The nanobody covered a mostly helical face of an EAL domain-containing protein from Enterobacteriaceae. Two helical stretches and a short loop made up this surface, which mixed charged and polar side chains with hydrophobic ones.

Target sequence: EFGLSSRVDQWVIEHTLAFMDTHRRALPGLRLAINLSPVTLSRSQFPQEVEALLQTYNIEPWQIIFELTENYALSNPELVCQTLEHLRALGCRVAIDDFATGYASYARLKT

Starting nanobody: QVQLQESGGGLVQAGGSLRLSCAASGNTFSEYTMGWYRQAPGKEREFVAAINTKGRAKYADSVKGRFTISRDNAKNTVYLQMNSLKPEDTAVYYCASGLTDYWGQGTQVTVSS

The two are predicted to dock like this:
Amino acid sequence: EFGLSSRVDQWVIEHTLAFMDTHRRALPGLRLAINLSPVTLSRSQFPQEVEALLQTYNIEPWQIIFELTENYALSNPELVCQTLEHLRALGCRVAIDDFATGYASYARLKT
Amino acid sequence: QVQLQESGGGLVQAGGSLRLSCAASGNTFSEYTMGWYRQAPGKEREFVAAINTKGRAKYADSVKGRFTISRDNAKNTVYLQMNSLKPEDTAVYYCASGLTDYWGQGTQVTVSS
């Protein structure tokens, strides 16, 4: 069950980047937000996959905003934090919706 | 669950060549960017090459001109042709994409001087 949500996220990422690359001249500086599930953020391959995607589609990392939705409790906040830091180190923006049930954990991760 | 299986590694002398293969199960292979990564002992896993769904390829600086990535969507397979191998290329090589959730076991490449 959990693998389906992560495959949908990856499909969305691939097609979003392909769209941005195709329309780069018509829509210069376009920024798009991509919602990610906590399951996707926990995949050990995910940061490397994002890096490869950004390189192969010639998208500047600042054009991508990754958003985390509030549909799940985080089961491994340390791993998720590492992944978010990696995405930010690539130059992507990360926006986090309110995780009221996990707020203390997120405050810890930002330090 | 789709699986990626790496193969084609081995022992080769410096200056030699190897061709790695990564086969995927399933019908959605063509919808994903495919990548090769490698990890030498005691080092972090690093990017080697990737090829997107449009066929555009990118390479790490350390392998440009020596390695070629390609894909055969009919066979659900991505390849890494490695020429002019150096001892520094010694590592376990992994393929990856959004088709899988976890790293596989990889394939060992050992380049002797």

Residues are numbered sequentially along each chain, not by an antibody scheme. All structures and all shifts in binding described here came from computation, not experiment. Each step changed the binder and was compared with the incumbent, the best design up to that point.

## Step 1: Position 56 in CDR2

R56G was computed to be unfavorable. The binder's Arg56 had formed a salt bridge with target Asp21 and a hydrogen bond to the backbone of target Thr56. The variant could not be placed with confidence. Glycine offers no side chain for either interaction and loosens the loop, and either effect could have contributed.

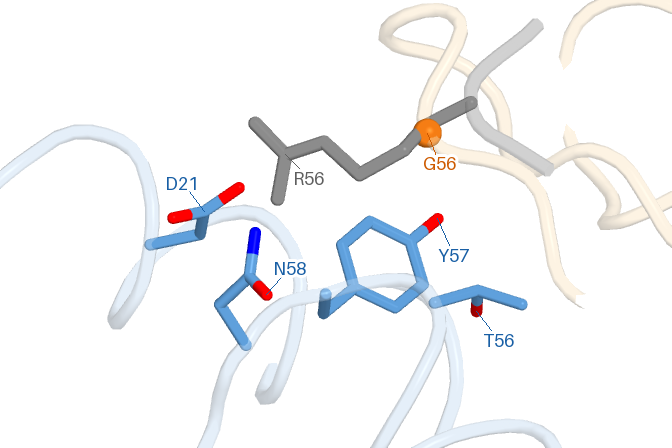
R56G is shown near target Asp21 and Thr56, with the old side chain gray, the new one orange and the target's residues blue. Each close-up shows one of several predicted models, with close polar atoms joined by dashes; the text counts only contacts that most of the models share.

## Step 2: Positions 32 and 97

Y32Q+S97R was inferior by the score. In CDR1, Tyr32 had rested against target Gln10, while Ser97 in CDR3 had a backbone hydrogen bond with target Arg43. No reliable binding mode emerged. Removing an aromatic surface and adding a long cation near a target arginine were both plausible costs, but they could not be separated.

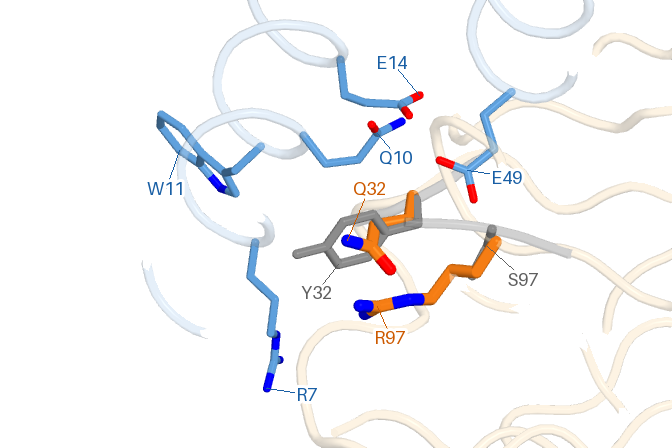
Y32Q+S97R is laid onto the earlier pose, near target Gln10, Trp11 and Glu49.

## Step 3: Position 50 in CDR2

A50V came out unfavorable in the computation. The binder's Ala50 had touched target Ala52, and with valine the arrangement of the complex became uncertain. Two alanines allow a close approach, so there may have been no room for a branched side chain.

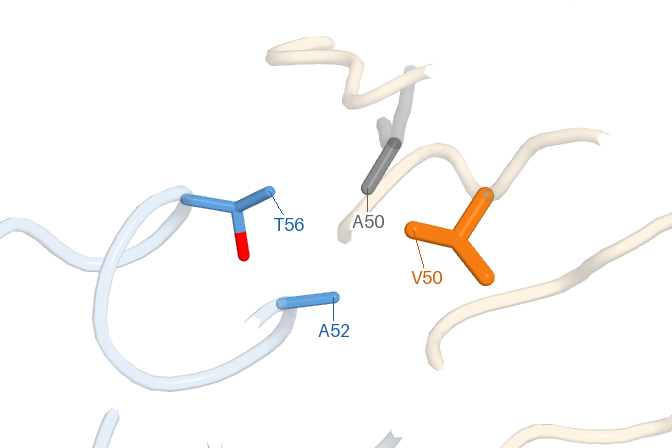
A50V is shown beside target Ala52 and Thr56.

## Step 4: Positions 53, 56 and 99

By the score, T53Y+R56F+L99M was inferior to the incumbent. In CDR2, Thr53 had lain against target Glu14 and hydrogen-bonded to target Tyr57, near Arg56 and its salt bridge. Leu99 in CDR3 had only grazed target Arg7. The model found no dependable pose. Two new rings may have crowded a polar region, though no single change could be blamed.

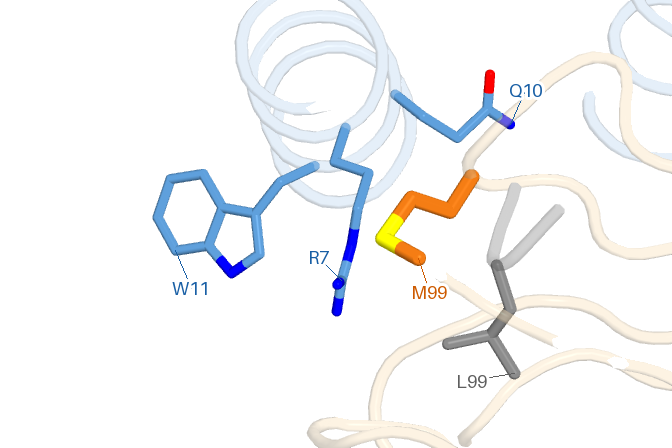
L99M is overlaid on the earlier pose, near target Arg7, Gln10 and Trp11.

## Step 5: Positions 58 and 102

K58A+Y102E was computed to be strongly favorable and became the incumbent. Like the lysine before it, Ala58 in CDR2 sat against target Gln55 and Thr56. Glu102 in CDR3 kept the tyrosine's backbone hydrogen bond with target Gln45. Elsewhere, framework Phe47 reached target Glu51 and binder Thr53 gained a hydrogen bond to target Glu14, while binder Lys54 lost its salt bridge with target Asp21.

These contacts did little to explain so large a gain. Alanine may have provided the same packing without having to immobilize a long, charged chain, and glutamate may have suited the target's nearby arginines. Neither change was tested alone.

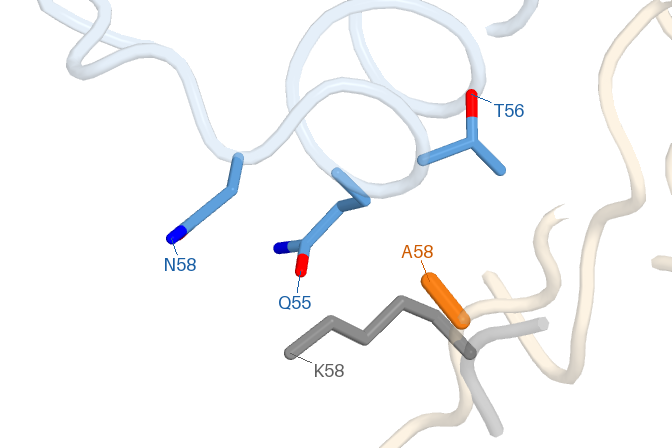
K58A is shown next to target Gln55 and Thr56.

## Step 6: Positions 52, 56 and 58

N52Q+R56V+A58L was far inferior by the score. The binder's Asn52 had hydrogen-bonded to the backbone of target Thr56 and nestled against that residue and target Tyr57. Binder Arg56 had paired with target Asp21, and Ala58 had met target Gln55 and Thr56. With all three CDR2 residues replaced, no trustworthy pose remained. A longer amide, a lost charge and added bulk could each have disturbed the fit.

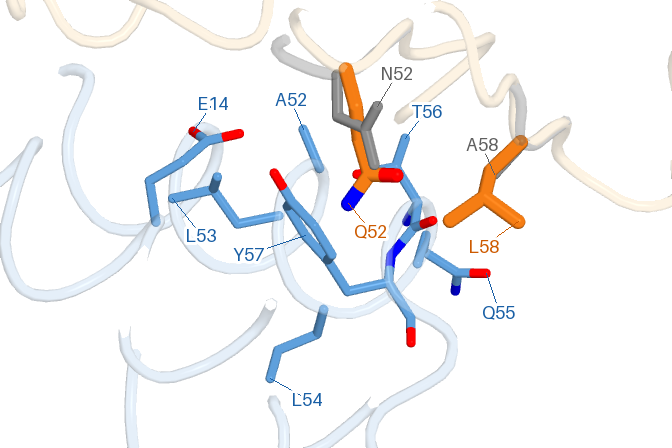
N52Q+A58L is laid onto the earlier pose, near target Gln55, Thr56 and Tyr57.

## Step 7: Position 53 in CDR2

T53I was computed to be about neutral, and the incumbent stayed. Isoleucine kept the threonine's packing against target Glu14 but gave up hydrogen bonds to target Glu14 and Tyr57. Those bonds apparently added little net benefit, perhaps because water could serve the same partners. Both side chains branch at the beta carbon, so shape may have mattered more than polarity.

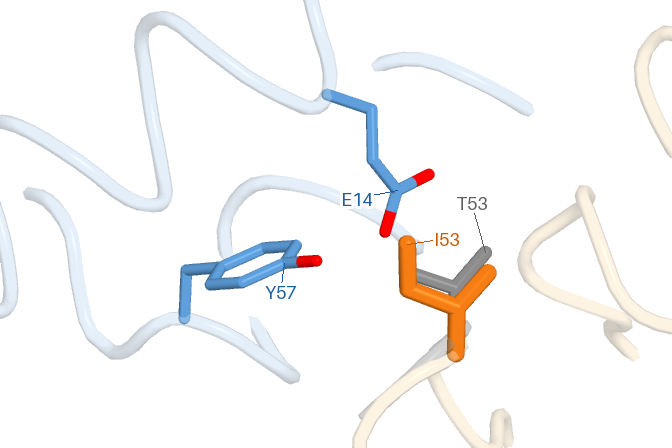
T53I is shown with target Glu14 and Tyr57.

## Step 8: Position 58 in CDR2

For A58Y, the computed effect was strongly unfavorable. Alanine had fitted against target Gln55 and Thr56, whereas the tyrosine variant had no well-defined placement. The starting lysine had been accommodated here, but lysine can bend away from a surface. A broad, rigid ring probably could not.

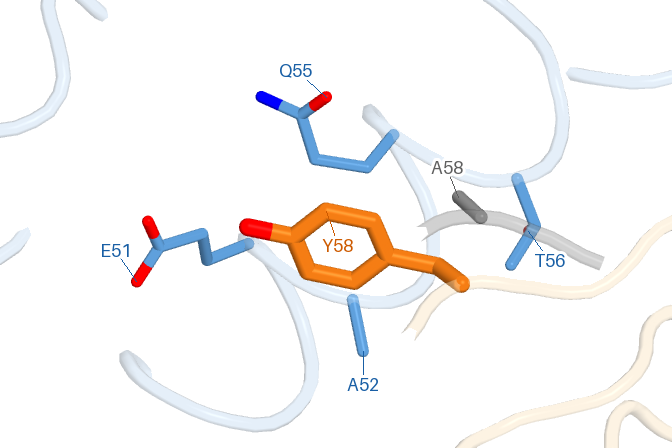
A58Y is shown near target Ala52, Gln55 and Thr56.

## Step 9: Position 100 in CDR3

T100G proved far inferior by the score. Glycine preserved the backbone hydrogen bond with target Arg43 but lost the threonine's hydrogen bond to target Gln45. Besides removing that contact, glycine would be expected to make CDR3 more flexible and so costlier to hold in its bound shape.

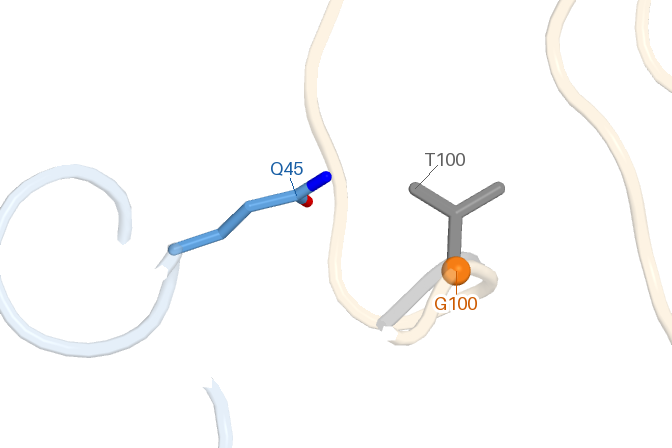
T100G is shown beside target Gln45.

## Step 10: Positions 32, 33 and 102

Y32F+T33S+E102R was computed to be highly unfavorable. In CDR1, Phe32 still touched target Gln10 but lacked the tyrosine's hydrogen bond and packing with target Arg7. Ser33 kept a hydrogen bond to target Glu14 but lost the threonine's contacts with target Ala52 and Leu53. Arg102 retained the backbone bond with target Gln45.

Two other contacts disappeared: binder Phe47 with target Glu51, and the salt bridge from binder Asp101 to target Arg43. A positive charge next to Asp101 may have upset that pairing, but the missing hydroxyl and methyl groups in CDR1 were also plausible causes.

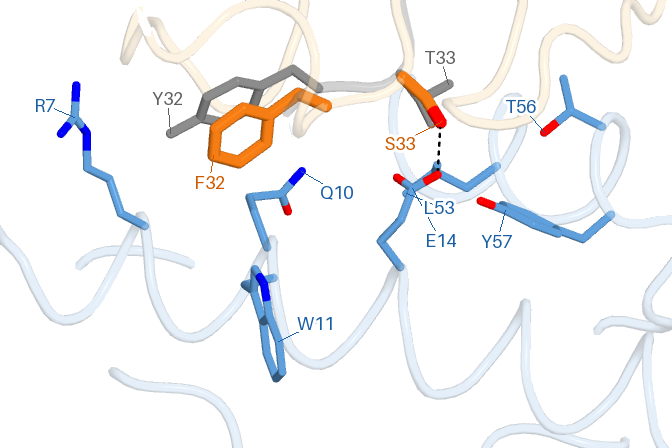
Y32F+T33S is shown among target Arg7, Gln10, Glu14 and Leu53.

## Step 11: Position 101 in CDR3

The score rated D101V far inferior. Aspartate had lain against target Arg43 and formed a salt bridge with it, while valine hardly reached it. The binder's Phe47 also lost target Glu51, its Thr53 lost the bond to target Glu14, and its Thr100 lost the bond to target Gln45. Such widespread losses from one change suggested that the charge pair helped position the whole binder.

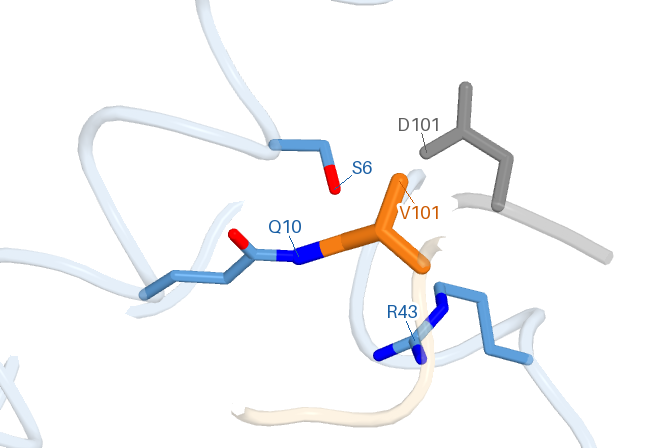
D101V is shown near target Gln10 and Arg43, with the old binder laid onto the new pose.

## Step 12: Positions 53 and 100

T53D+T100G was unfavorable in the calculation. Asp53 lost the threonine's contacts with target Glu14, which would be expected to repel it, and only brushed target Tyr57. Gly100 made neither of the hydrogen bonds with target Arg43 and Gln45, and binder Phe47 parted from target Glu51. The setback was milder than with T100G alone, a difference the contacts did not explain.

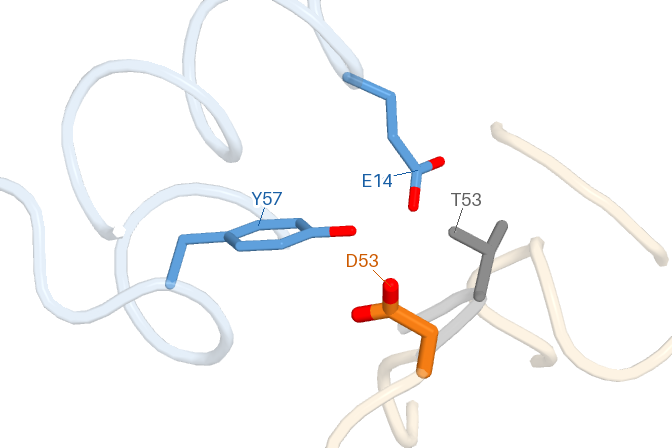
T53D is shown with target Glu14 and Tyr57.

## Step 13: Positions 97 and 101

S97Y+D101N was inferior by a wide margin in the score. Both CDR3 residues had engaged target Arg43, Ser97 through a backbone hydrogen bond and Asp101 through its charge. The variant's pose was unresolved. Asparagine keeps the shape of aspartate but cannot form a salt bridge, which echoed step 11, although the large ring at 97 could equally have been responsible.

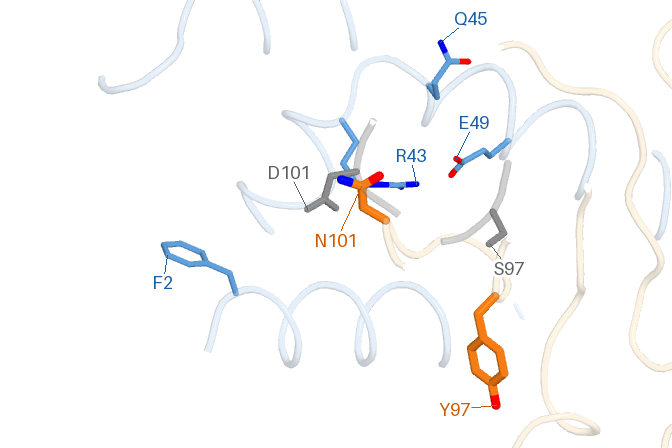
S97Y+D101N is shown near target Arg43, Gln45 and Glu49.

## Step 14: Position 52 in CDR2

N52R was computed to be very unfavorable. The binder's asparagine had tucked against target Thr56 and Tyr57 and bonded to the backbone of the former. With arginine, the model could not settle on a pose. A site suited to a short amide probably had no space for a long cation, even with target Glu14 nearby.

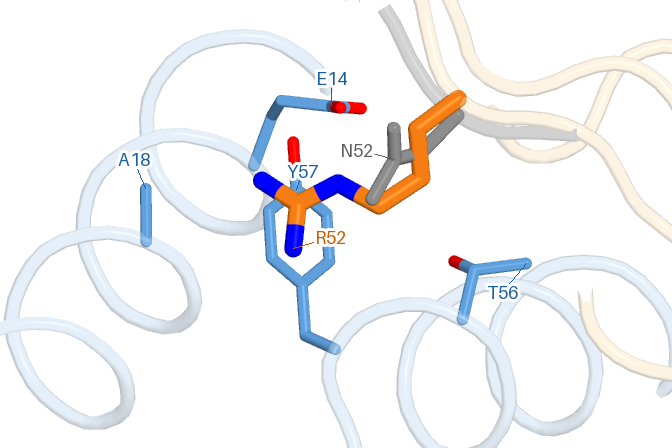
N52R is overlaid on the earlier pose, near target Glu14, Thr56 and Tyr57.

## Step 15: Position 97 in CDR3

With S97I, the design was much inferior by the score and could not be positioned reliably. Serine's contact with target Arg43 had been a backbone hydrogen bond, which isoleucine could in principle also make. Arginine and tyrosine at this position had likewise appeared in variants with uncertain poses, so the loop probably needed a small residue here.

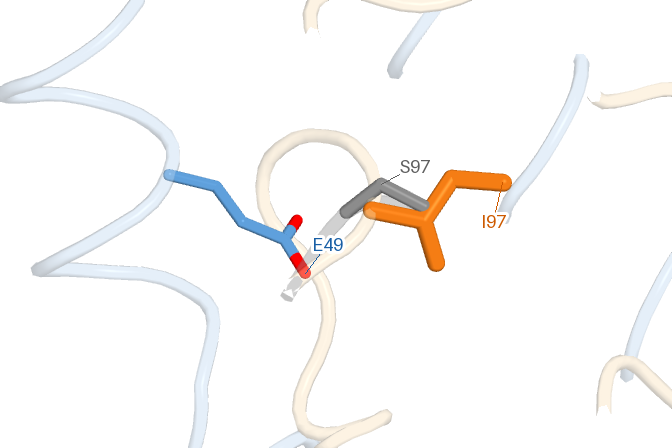
S97I is laid onto the earlier pose beside target Glu49.

## Step 16: Position 98 in CDR3

G98F was computed to be favorable and became the incumbent. Glycine had offered only a backbone hydrogen bond with target Glu49. Phenylalanine made one with target Gln10 instead, and its ring lay against target Glu49, Ala52 and Leu53.

The binder also shifted on the target. Its Tyr32 gained contacts with target Trp11 and Glu14, framework Tyr37 left target Gln48 to hydrogen-bond with target Glu49, and framework Phe47 lost target Glu51. The gain probably came from covering hydrophobic surface that glycine had left open, together with the new seating.

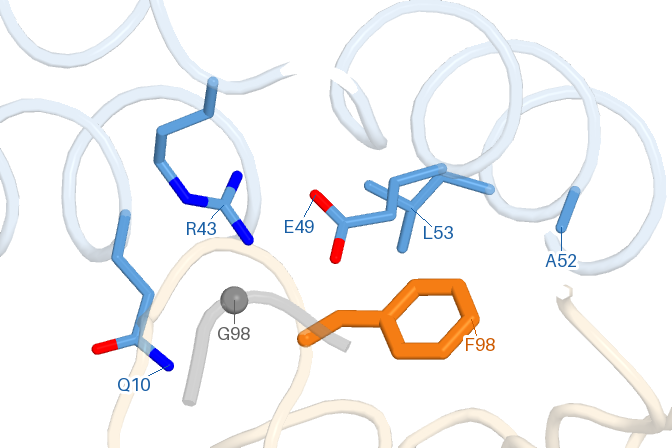
G98F is shown among target Gln10, Glu49, Ala52 and Leu53.

## Step 17: Positions 56, 98 and 99

R56N+F98V+L99I was superior by the score and replaced the incumbent. The binder's Arg56 had paired with target Asp21 but had also lain close to the like-charged target Arg24. Asn56 shed both interactions, kept the hydrogen bond to the backbone of target Thr56 and packed against that residue. This may be why it was tolerated where glycine was not.

Val98 kept the backbone bond with target Gln10 and the packing on target Glu49 and Leu53, though it lost target Ala52. Leu99 had by then settled among target Gln10, Ile13, Phe46, Glu49 and Leu53. Ile99 preserved all of this and added a backbone hydrogen bond with target Arg43. Elsewhere, the hydrogen bonds from binder Thr53 to target Tyr57 and from binder Lys54 to target Thr22 were lost. Relief of repulsion and a better CDR3 fit were both plausible, but the credit could not be divided.

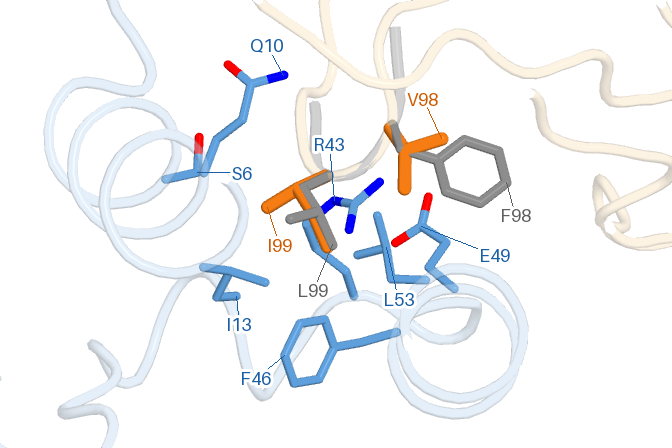
F98V+L99I is shown among target Gln10, Ile13, Arg43, Phe46, Glu49 and Leu53.

## The resulting design

The best design overall carried R56N+K58A+G98V+L99I+Y102E relative to the start. It was far superior to the starting nanobody by the score, and its interface was predicted with confidence.

Final nanobody: QVQLQESGGGLVQAGGSLRLSCAASGNTFSEYTMGWYRQAPGKEREFVAAINTKGNAAYADSVKGRFTISRDNAKNTVYLQMNSLKPEDTAVYYCASVITDEWGQGTQVTVSS

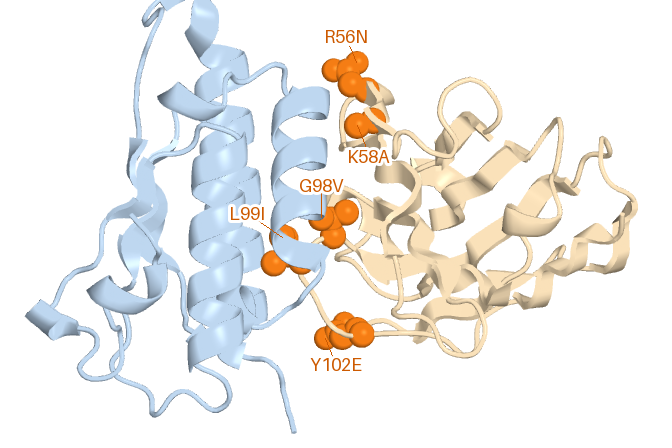
The whole final complex is shown with the target pale blue, the binder pale orange and the side chains that differ from the start as orange spheres.

## What this target wants

The predictions favored hydrophobic side chains at binder positions 98 and 99, covering the patch between the target's helices around Ile13, Phe46, Leu53 and the stem of Glu49. Valine and isoleucine filled those roles in the final model. Around them, CDR3 did best with polar and acidic residues: Ser97 hydrogen-bonded to target Gln10, Thr100 lay against it, Asp101 paired with target Arg43 and Glu102 paired with target Arg7. Of the two acids, only Asp101 was tested by a single change.

In CDR1, the favored design kept Tyr32 against target Gln10, Trp11 and Glu14, with Thr33 bonding to Glu14 and touching Leu53. Framework Tyr37 and Phe47 covered target Gln48, Glu49 and Ala52. In CDR2, the models favored compact residues along the second helix: alanine at 50 and 58, and asparagine at 52 and 56 to meet the backbone of target Thr56. Binder Lys54 again supplied the partner for target Asp21, while position 53 accepted either threonine or isoleucine.

The predictions argued against added bulk at binder positions 50, 52, 58 and 97, against glycine at 56 or 100, and against removing the negative charge at 101.